# Minibinder substitutions against a Saccharibacillus response regulator

The target was a response regulator from Saccharibacillus, possibly one domain of it.

Target sequence: MPEQPLQVLYVEDDRSSMLLMRHIFRKKLPGIELLEAATAEEGVAIARSTFPALILTDIYLPGLDGFAMIQKMREYPETRNIPLWAVSASVMKADLDKGEQAGFERYIRKPISTRVLVALLEERLGSKKETGNEI

Starting binder sequence: SDKEEAQYKKNVKIVRAAFKKFNKENPKAANRVKKLLGGDKKYKQAIEDMIDAFANLMVFDDEYEDSMRDVFVDAGGSKSEFKKFIKLVKQQ

Co-folded model of the target and the binder:
């Protein structure tokens, strides 16, 4: 059985945002494989076949949006427990409340901060256990 | 923050102007990359993608010049062409 690298799926229709995320993972997070989807439909299909450890999704996608995506992910046993983080230019209280009710674990503000995103991903995906956190 | 967002927006303008000037001053490089990417439309799209990514890196990446070079080269530019490009960015 091959030992699978940690995989993170990013669902984003904006090419510049995907280019940035691709660079962040390649340069700052080389131990994590980035999977890319341009639509929520593609994202659901990839998640169901690869079982990523975490999904980052833009909320405002053409077609099915990020809210519809998380709802579909919860419909399938293989994907219902995958944590999803929302990525949004808007962080108004109403958007945050809506995301919490939909089950997003975290919100990431655009424009994406490389420093913040790397820190959050390293914390969430547990690359090192020097403090013996918990469990 | 509001300060970081304002700087990001300023950087978009800086980077866009730098690409415009770079393409004017380096038409052979621009034509080579256009052919590599499959035409003018794909080249213009790559430029737009890089403008937003570079504007972000300049605010949020401590090694932004190295990061910009990697992205620029991945898109088909050379390291020597990046040296010319980054100089135009810094002259803003």
């Amino acid at each position: 059985m091959p030992e699978q690298p940690l995989q993170v799926l990013y669902v984003e229709d904006d090419r510049s945002s995907m280019l940035l995320m691709r660079h962040i993972f390649r340069k700052k997070l080389p131990g994590i494989e980035l999977l890319e989807a341009a639509t929520a439909e593609e994202g659901v299909a990839i998640a169901r076949s690869t079982f990523p450890a975490l999904i980052l999704t833009d909320i405002y996608l053409p077609g099915l949006d990020g809210f519809a995506m998380i709802q579909k992910m919860r419909e399938y046993p293989e994907t219902r427990n995958i944590p999803l983080w929302a990525v949004s230019a808007s962080v108004m209280k109403a958007d945050l409340d809506k995301g919490e009710q939909a089950g997003f674990e975290r919100y990431i503000r655009k424009p994406i901060s490389t420093r913040v995103l790397v820190a959050l991903l390293e914390e969430r995906l547990g690359s090192k256990k020097e403090t013996g956190n918990e469990i | 923050s509001d300060k970081e967002e304002a700087q990001y927006k300023k950087n978009v303008k800086i980077v866009r102007a730098a690409f415009k000037k770079f393409n004017k001053e380096n038409p052979k490089a621009a034509n080579r990359v256009k052919k590599l990417l499959g035409g003018d439309k794909k080249y213009k799209q790559a430029i737009e993608d890089m403008i937003d990514a570079f504007a972000n890196l300049m605010v949020f990446d401590d090694e932004y010049e190295d990061s910009m070079r990697d992205v620029f080269v991945d898109a088909g530019g050379s390291k020597s062409e990046f040296k010319k490009f980054i100089k135009l960015v810094k002259q803003q």

All structures and binding effects described here were computational predictions, with no experimental measurements behind them.

## Glu48Val and Leu57Asn

Both substitutions fell in binder helix 3, where Glu48 had no steady target contact and Leu57 rested against target Leu20. Predicted binding was greatly reduced relative to the starting design, and the mutant could not be placed reliably. A polar amide may have been a poor partner for Leu20, although Val48 could also have contributed.

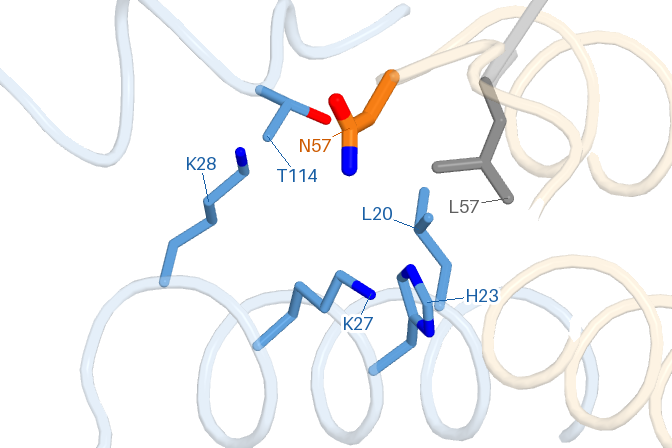
Leu57Asn near target Leu20, His23 and Thr114, with the old side chain gray, the new one orange and target residues blue. Each close-up shows one of several predicted models, with close polar atoms joined by dashes; only those that persist from model to model count as bonds in the text.

## Met50Leu and Ala53Tyr

In helix 3, binder Met50 grazed target Leu19, while Ala53 sat against it. The mutant scored far below the starting design and had no dependable binding geometry. Tyrosine probably needed more room than the alanine site offered, but its effect was not separated from that of Leu50.

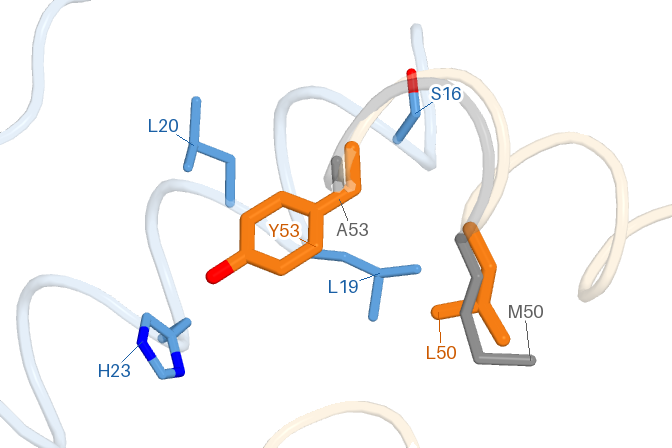
Ala53Tyr and Met50Leu beside target Ser16, Leu19, Leu20 and His23.

## Phe60Leu

Binder Phe60, late in helix 3, lay against target Ser113 and made a backbone hydrogen bond to target Arg115. This substitution alone sharply reduced predicted binding. The complex became uncertain, suggesting that hydrophobicity was not enough here: shorter, branched leucine may have fitted the target loop poorly.

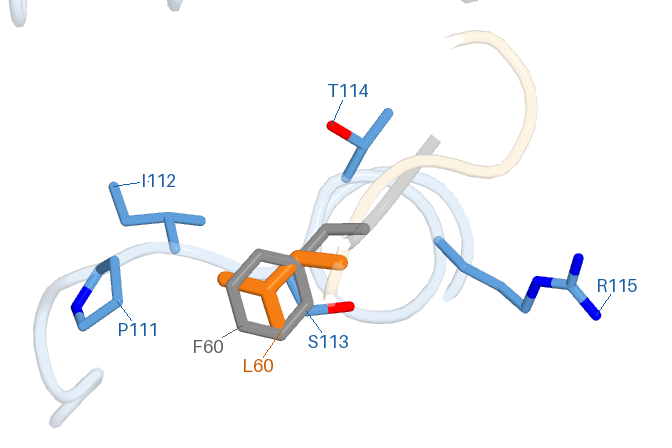
Phe60Leu beside the target stretch from Pro111 to Arg115.

## Asp49Glu and Phe60His

Binder Asp49, in helix 3, touched target Arg15 and Ser16 and formed a salt bridge with the arginine; Phe60 met target Ser113 and Arg115. The pair scored well below the starting design, with no trustworthy placement. Glutamate kept the charge but added length, and histidine kept a ring but added polarity. Either could have upset the fit.

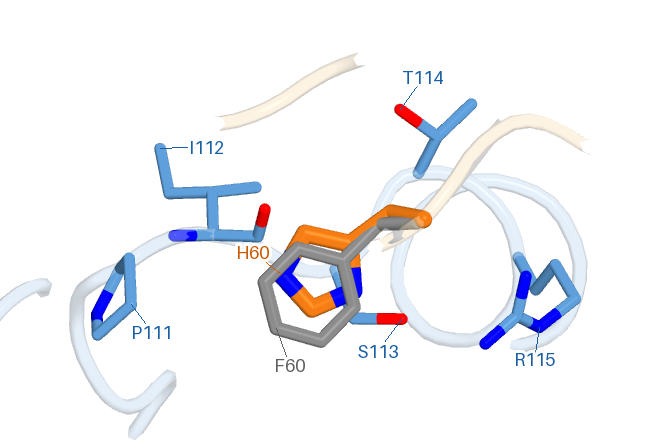
Phe60His near target Pro111 to Arg115, with the mutant superimposed on the earlier design's pose.

## Asp49Gln and Asp61Glu

Both binder aspartates formed salt bridges, Asp49 with target Arg15 and the loop residue Asp61 with target Lys28. Predicted binding was again heavily reduced, and the binder's position was unresolved. Losing the charge opposite Arg15 was a plausible cause, though the longer Glu61 could not be excluded.

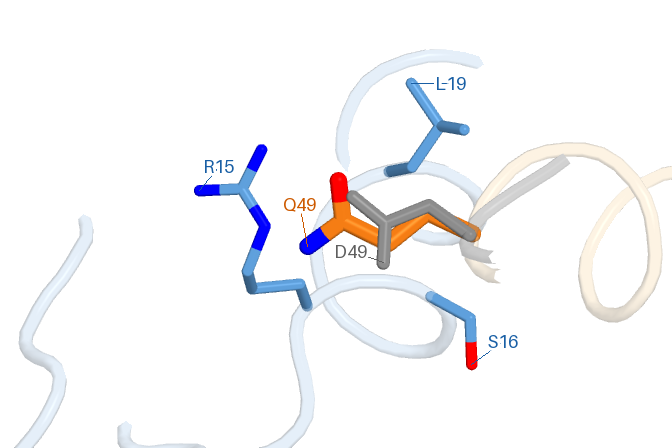
Asp49Gln near target Arg15, Ser16 and Leu19, overlaid on the earlier design's pose.

## Tyr8Arg

From helix 1, binder Tyr8 leaned against target Pro111. The arginine mutant scored below the starting design and gave no reliable complex. Aromatic rings stack well against proline, and a flexible cation was probably a poor replacement near a target stretch that already carried Arg109 and Lys110.

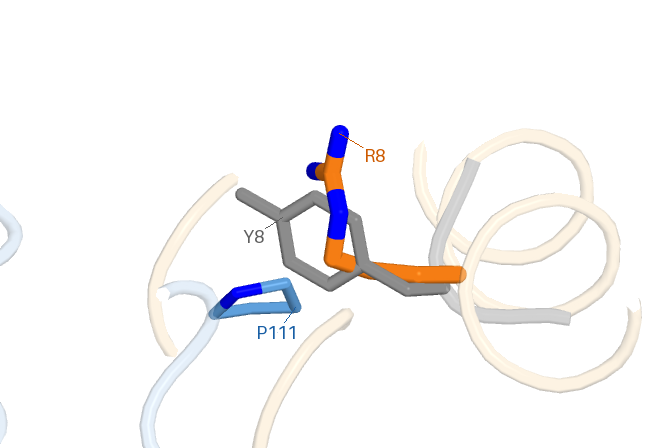
Tyr8Arg next to target Pro111.

## Asp52Gly

Binder Asp52, in helix 3, pressed against target Ser16 and hydrogen-bonded to it. Predicted binding was greatly improved, and this mutant became the best design so far.

Gly52 only brushed Ser16, and binder Asp49 also lost its packing against that serine, but binder Ala53 gained contact with target Leu20. Removing the side chain may have let the helix settle closer to the target's leucines. A hydrogen bond need not repay the cost of crowding or partly burying a charge.

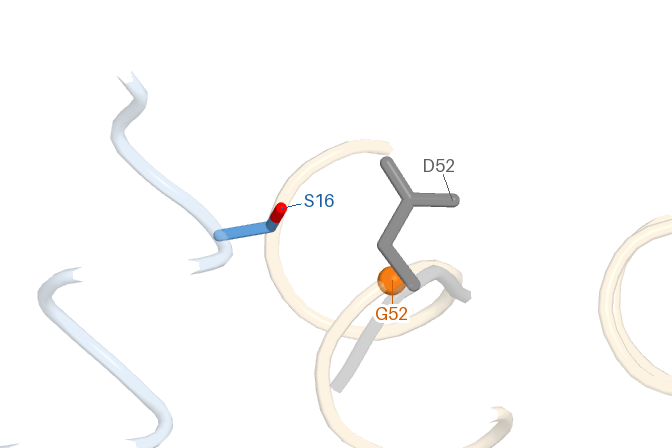
Asp52Gly opposite target Ser16.

## Asp49Gly

In the Gly52 design, binder Asp49 still lay against target Arg15 and formed a salt bridge with it. This mutant scored far below the best design so far.

Gly49 made only glancing contact with target Arg15, Ser16 and Leu19. Binder Gln45 came away from Arg15, and binder Ala53 from Leu19 and Leu20. The aspartate seemed to anchor this part of the helix, and another glycine so close to Gly52 may also have loosened it.

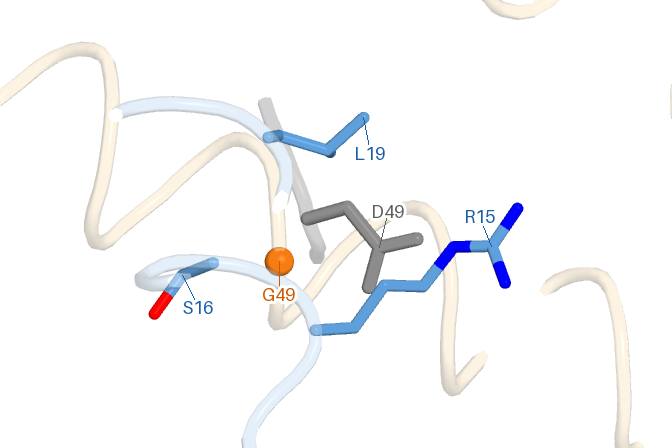
Asp49Gly facing target Arg15, Ser16 and Leu19.

## Gln45Trp and Phe60Trp

Toward opposite ends of helix 3, binder Gln45 touched target Arg15, and Phe60 now covered target Pro111, Ile112 and Ser113. With both substitutions, predicted binding was much reduced from the Gly52 design. No credible arrangement emerged, perhaps because one or both indole rings were too bulky.

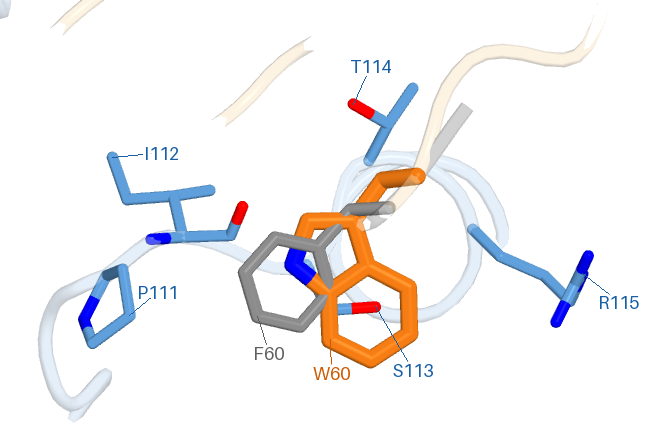
Phe60Trp alongside target Pro111 to Arg115.

## Asn56Gln

Binder Asn56, in helix 3, contacted target Leu20 and hydrogen-bonded to the backbone of target Ile112. Lengthening it gave a mutant that scored below the best design so far.

Gln56 touched target Leu20 and Pro111, but its hydrogen bond went to target Ser17 instead. Binder Asp49 gained a backbone hydrogen bond to target Ser16, and binder Asp70 reached target His23. These additions apparently did not make up for the Ile112 bond, which suited asparagine's shorter reach.

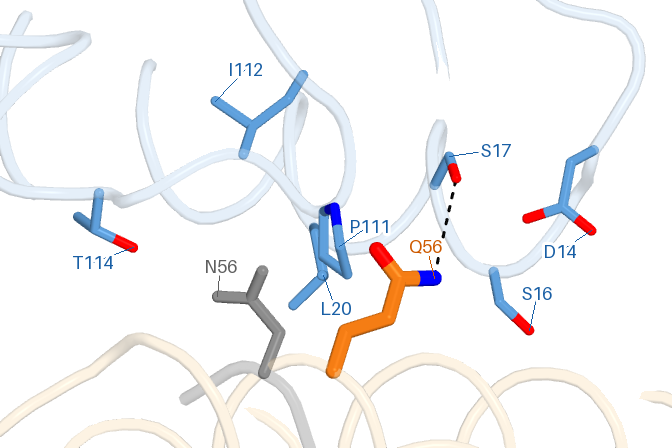
Asn56Gln among target Ser17, Leu20, Pro111 and Ile112.

## Glu5Val and Phe60Met

Binder Glu5, in helix 1, formed a salt bridge with target Arg109, while Phe60 lay across target Pro111, Ile112 and Ser113. Predicted binding was improved, so both substitutions joined Gly52 in the best design so far.

Val5 gave up the salt bridge and only skimmed target Lys110 and Pro111, whereas Met60 kept the phenylalanine's packing partners. Binder Glu48 and Asp49 gained backbone hydrogen bonds to target Ser16, and binder Asn56 reached Pro111. Long, unbranched methionine may have followed the loop in a way leucine could not, but neither substitution was tested alone.

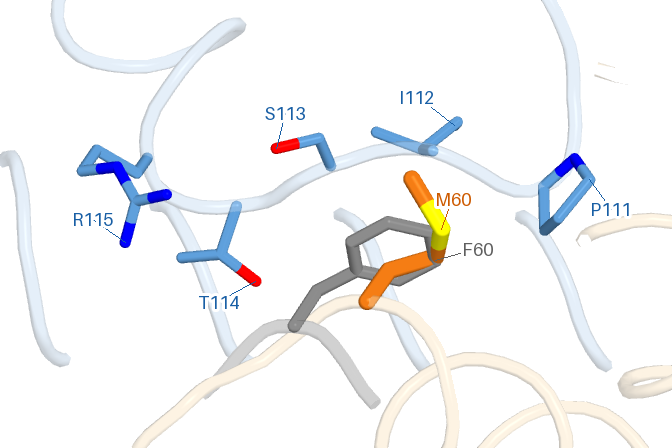
Phe60Met against target Pro111, Ile112 and Ser113.

## Asp49Tyr and Leu57Ile

Binder Asp49 now combined its contact and salt bridge to target Arg15 with a backbone hydrogen bond to target Ser16; Leu57 still met target Leu20. The mutant fell far below the best design so far and could not be positioned with confidence. Tyrosine removed the charge and added bulk, while isoleucine moved a branch closer to the helix backbone. Either might have been responsible.

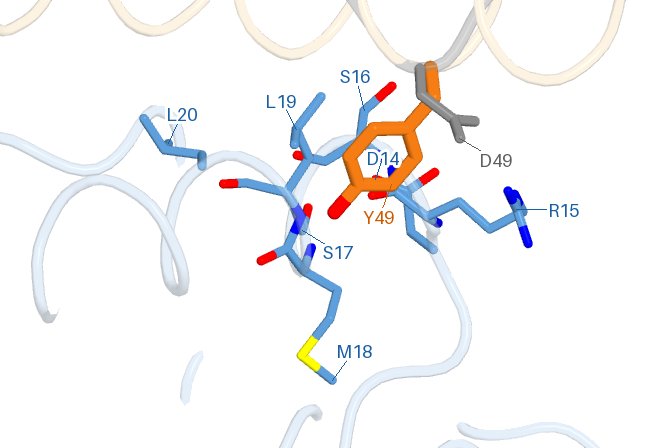
Asp49Tyr near target Arg15, Ser16 and Leu19, superimposed on the earlier design's pose.

## Asp49Glu and Ser67Asp

Binder Asp49 engaged target Arg15 and Ser16, and Ser67, in helix 4, touched and hydrogen-bonded to target His23. A large reduction in predicted binding followed, leaving the complex ill-defined. Both mutants containing Glu49 had fared badly, hinting that length mattered as well as charge, although each carried a second substitution.

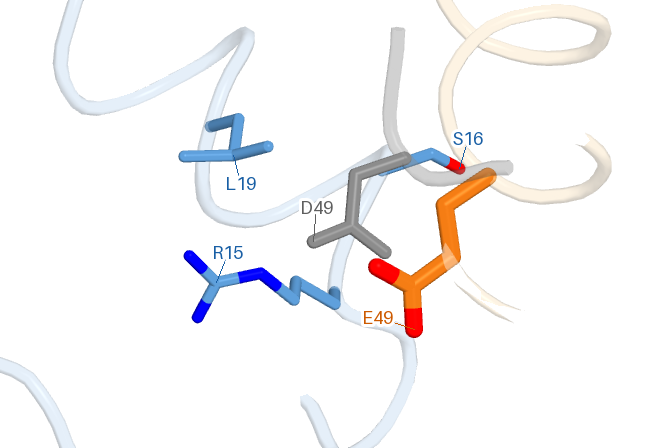
Asp49Glu beside target Arg15, Ser16 and Leu19.

## Asp49Phe and Asp74Ala

Binder Asp49 paired with target Arg15, and Asp74, in helix 4, with target Arg26. This mutant scored far below the best design so far, with no convincing placement. Removing both acids probably cost too much charge complementarity, though their separate contributions remained unknown.

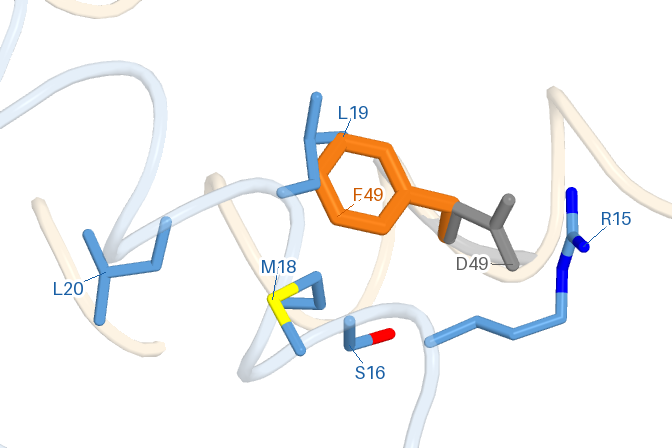
Asp49Phe near target Arg15, Ser16 and Leu19, overlaid on the earlier design's pose.

## Lys21Glu and Leu57Met

Binder Lys21, in helix 1, had no lasting target contact, and Leu57 sat against target Leu20. The mutant scored above the best design so far and replaced it, with both substitutions carried forward.

Met57 reached target His23 as well as Leu20, while binder Asp61 lost a hydrogen bond to target Thr114. Glu21 still made no steady contact. Methionine's wider reach offered a likely explanation, but the charge reversal might also have helped near this basic surface.

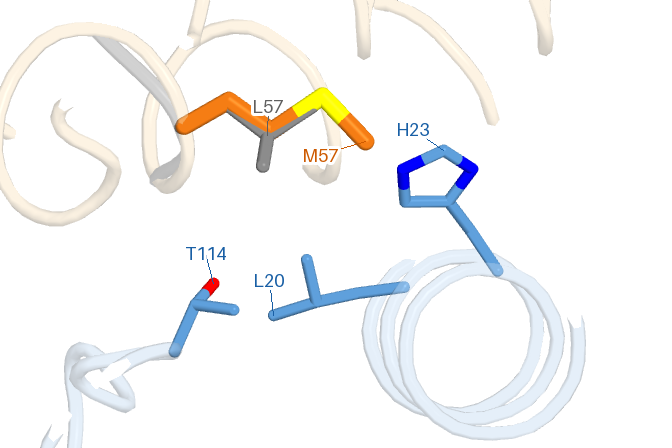
Leu57Met beside target Leu20, His23 and Thr114.

## Ala53Val and Met57Gln

Binder Ala53 nestled against target Leu19 and Leu20, and Met57 spanned target Leu20 and His23. Predicted binding was reduced, and neither substitution was kept.

Val53 retained both leucine contacts. Gln57 kept Leu20 and hydrogen-bonded to target Thr114, but lost His23. Elsewhere, binder Asp2 gained a salt bridge with target Arg109, while binder Val59 left target Pro111 and binder Ser67 lost its hydrogen bond to His23. The new polar contacts may not have compensated for poorer packing, whether glutamine's polarity or valine's bulk caused it.

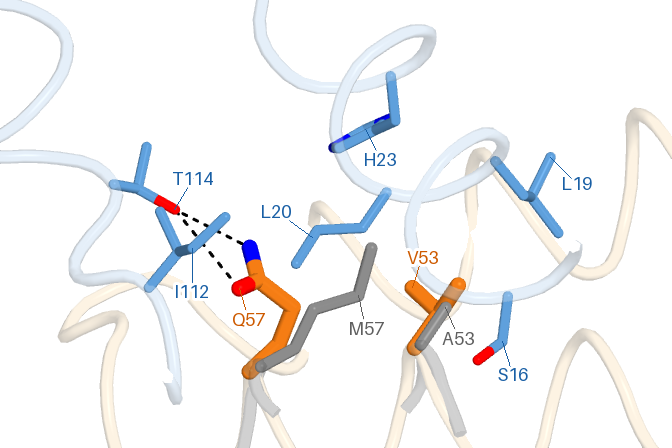
Ala53Val and Met57Gln near target Leu19, Leu20, His23 and Thr114.

## What this target wants from a binder

The best design overall carried Glu5Val, Lys21Glu, Asp52Gly, Leu57Met and Phe60Met. Its predicted binding was greatly improved over the start, with a confidently modelled interface.

Final binder sequence: SDKEVAQYKKNVKIVRAAFKEFNKENPKAANRVKKLLGGDKKYKQAIEDMIGAFANMMVMDDEYEDSMRDVFVDAGGSKSEFKKFIKLVKQQ

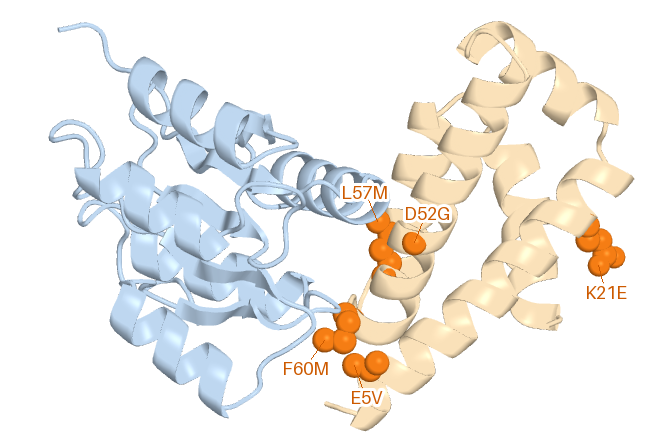
The final complex, with the target pale blue, the binder pale orange and side chains that differ from the start as orange spheres.

The predictions favored a close fit of binder helix 3 against target Ser16, Leu19 and Leu20, with glycine at 52, alanine retained at 53 and methionine at 57 reaching toward target His23. Along the target's Pro111 to Ser113 loop, they favored Tyr8, the short amide of Asn56 and methionine or phenylalanine at 60. In the final model, binder Val59 also touched Pro111, and Met60 formed a backbone-to-backbone hydrogen bond with target Thr114.

Around that center, the favored design matched target bases with binder acids: Asp49 with Arg15, Glu63 with Lys28, Asp70 with Lys27 and Asp74 with Arg26. Only Asp49 was tested alone, and every mutant replacing it scored far lower. Binder Ser67 and Val71 completed the contact around target His23.

The predictions argued most directly against aspartate at 52, glycine at 49, glutamine at 56, leucine at 60 and arginine at 8. Larger side chains at 53, polar ones at 57 and tryptophan at 45 or 60 also looked unfavorable, though that evidence came only from paired substitutions.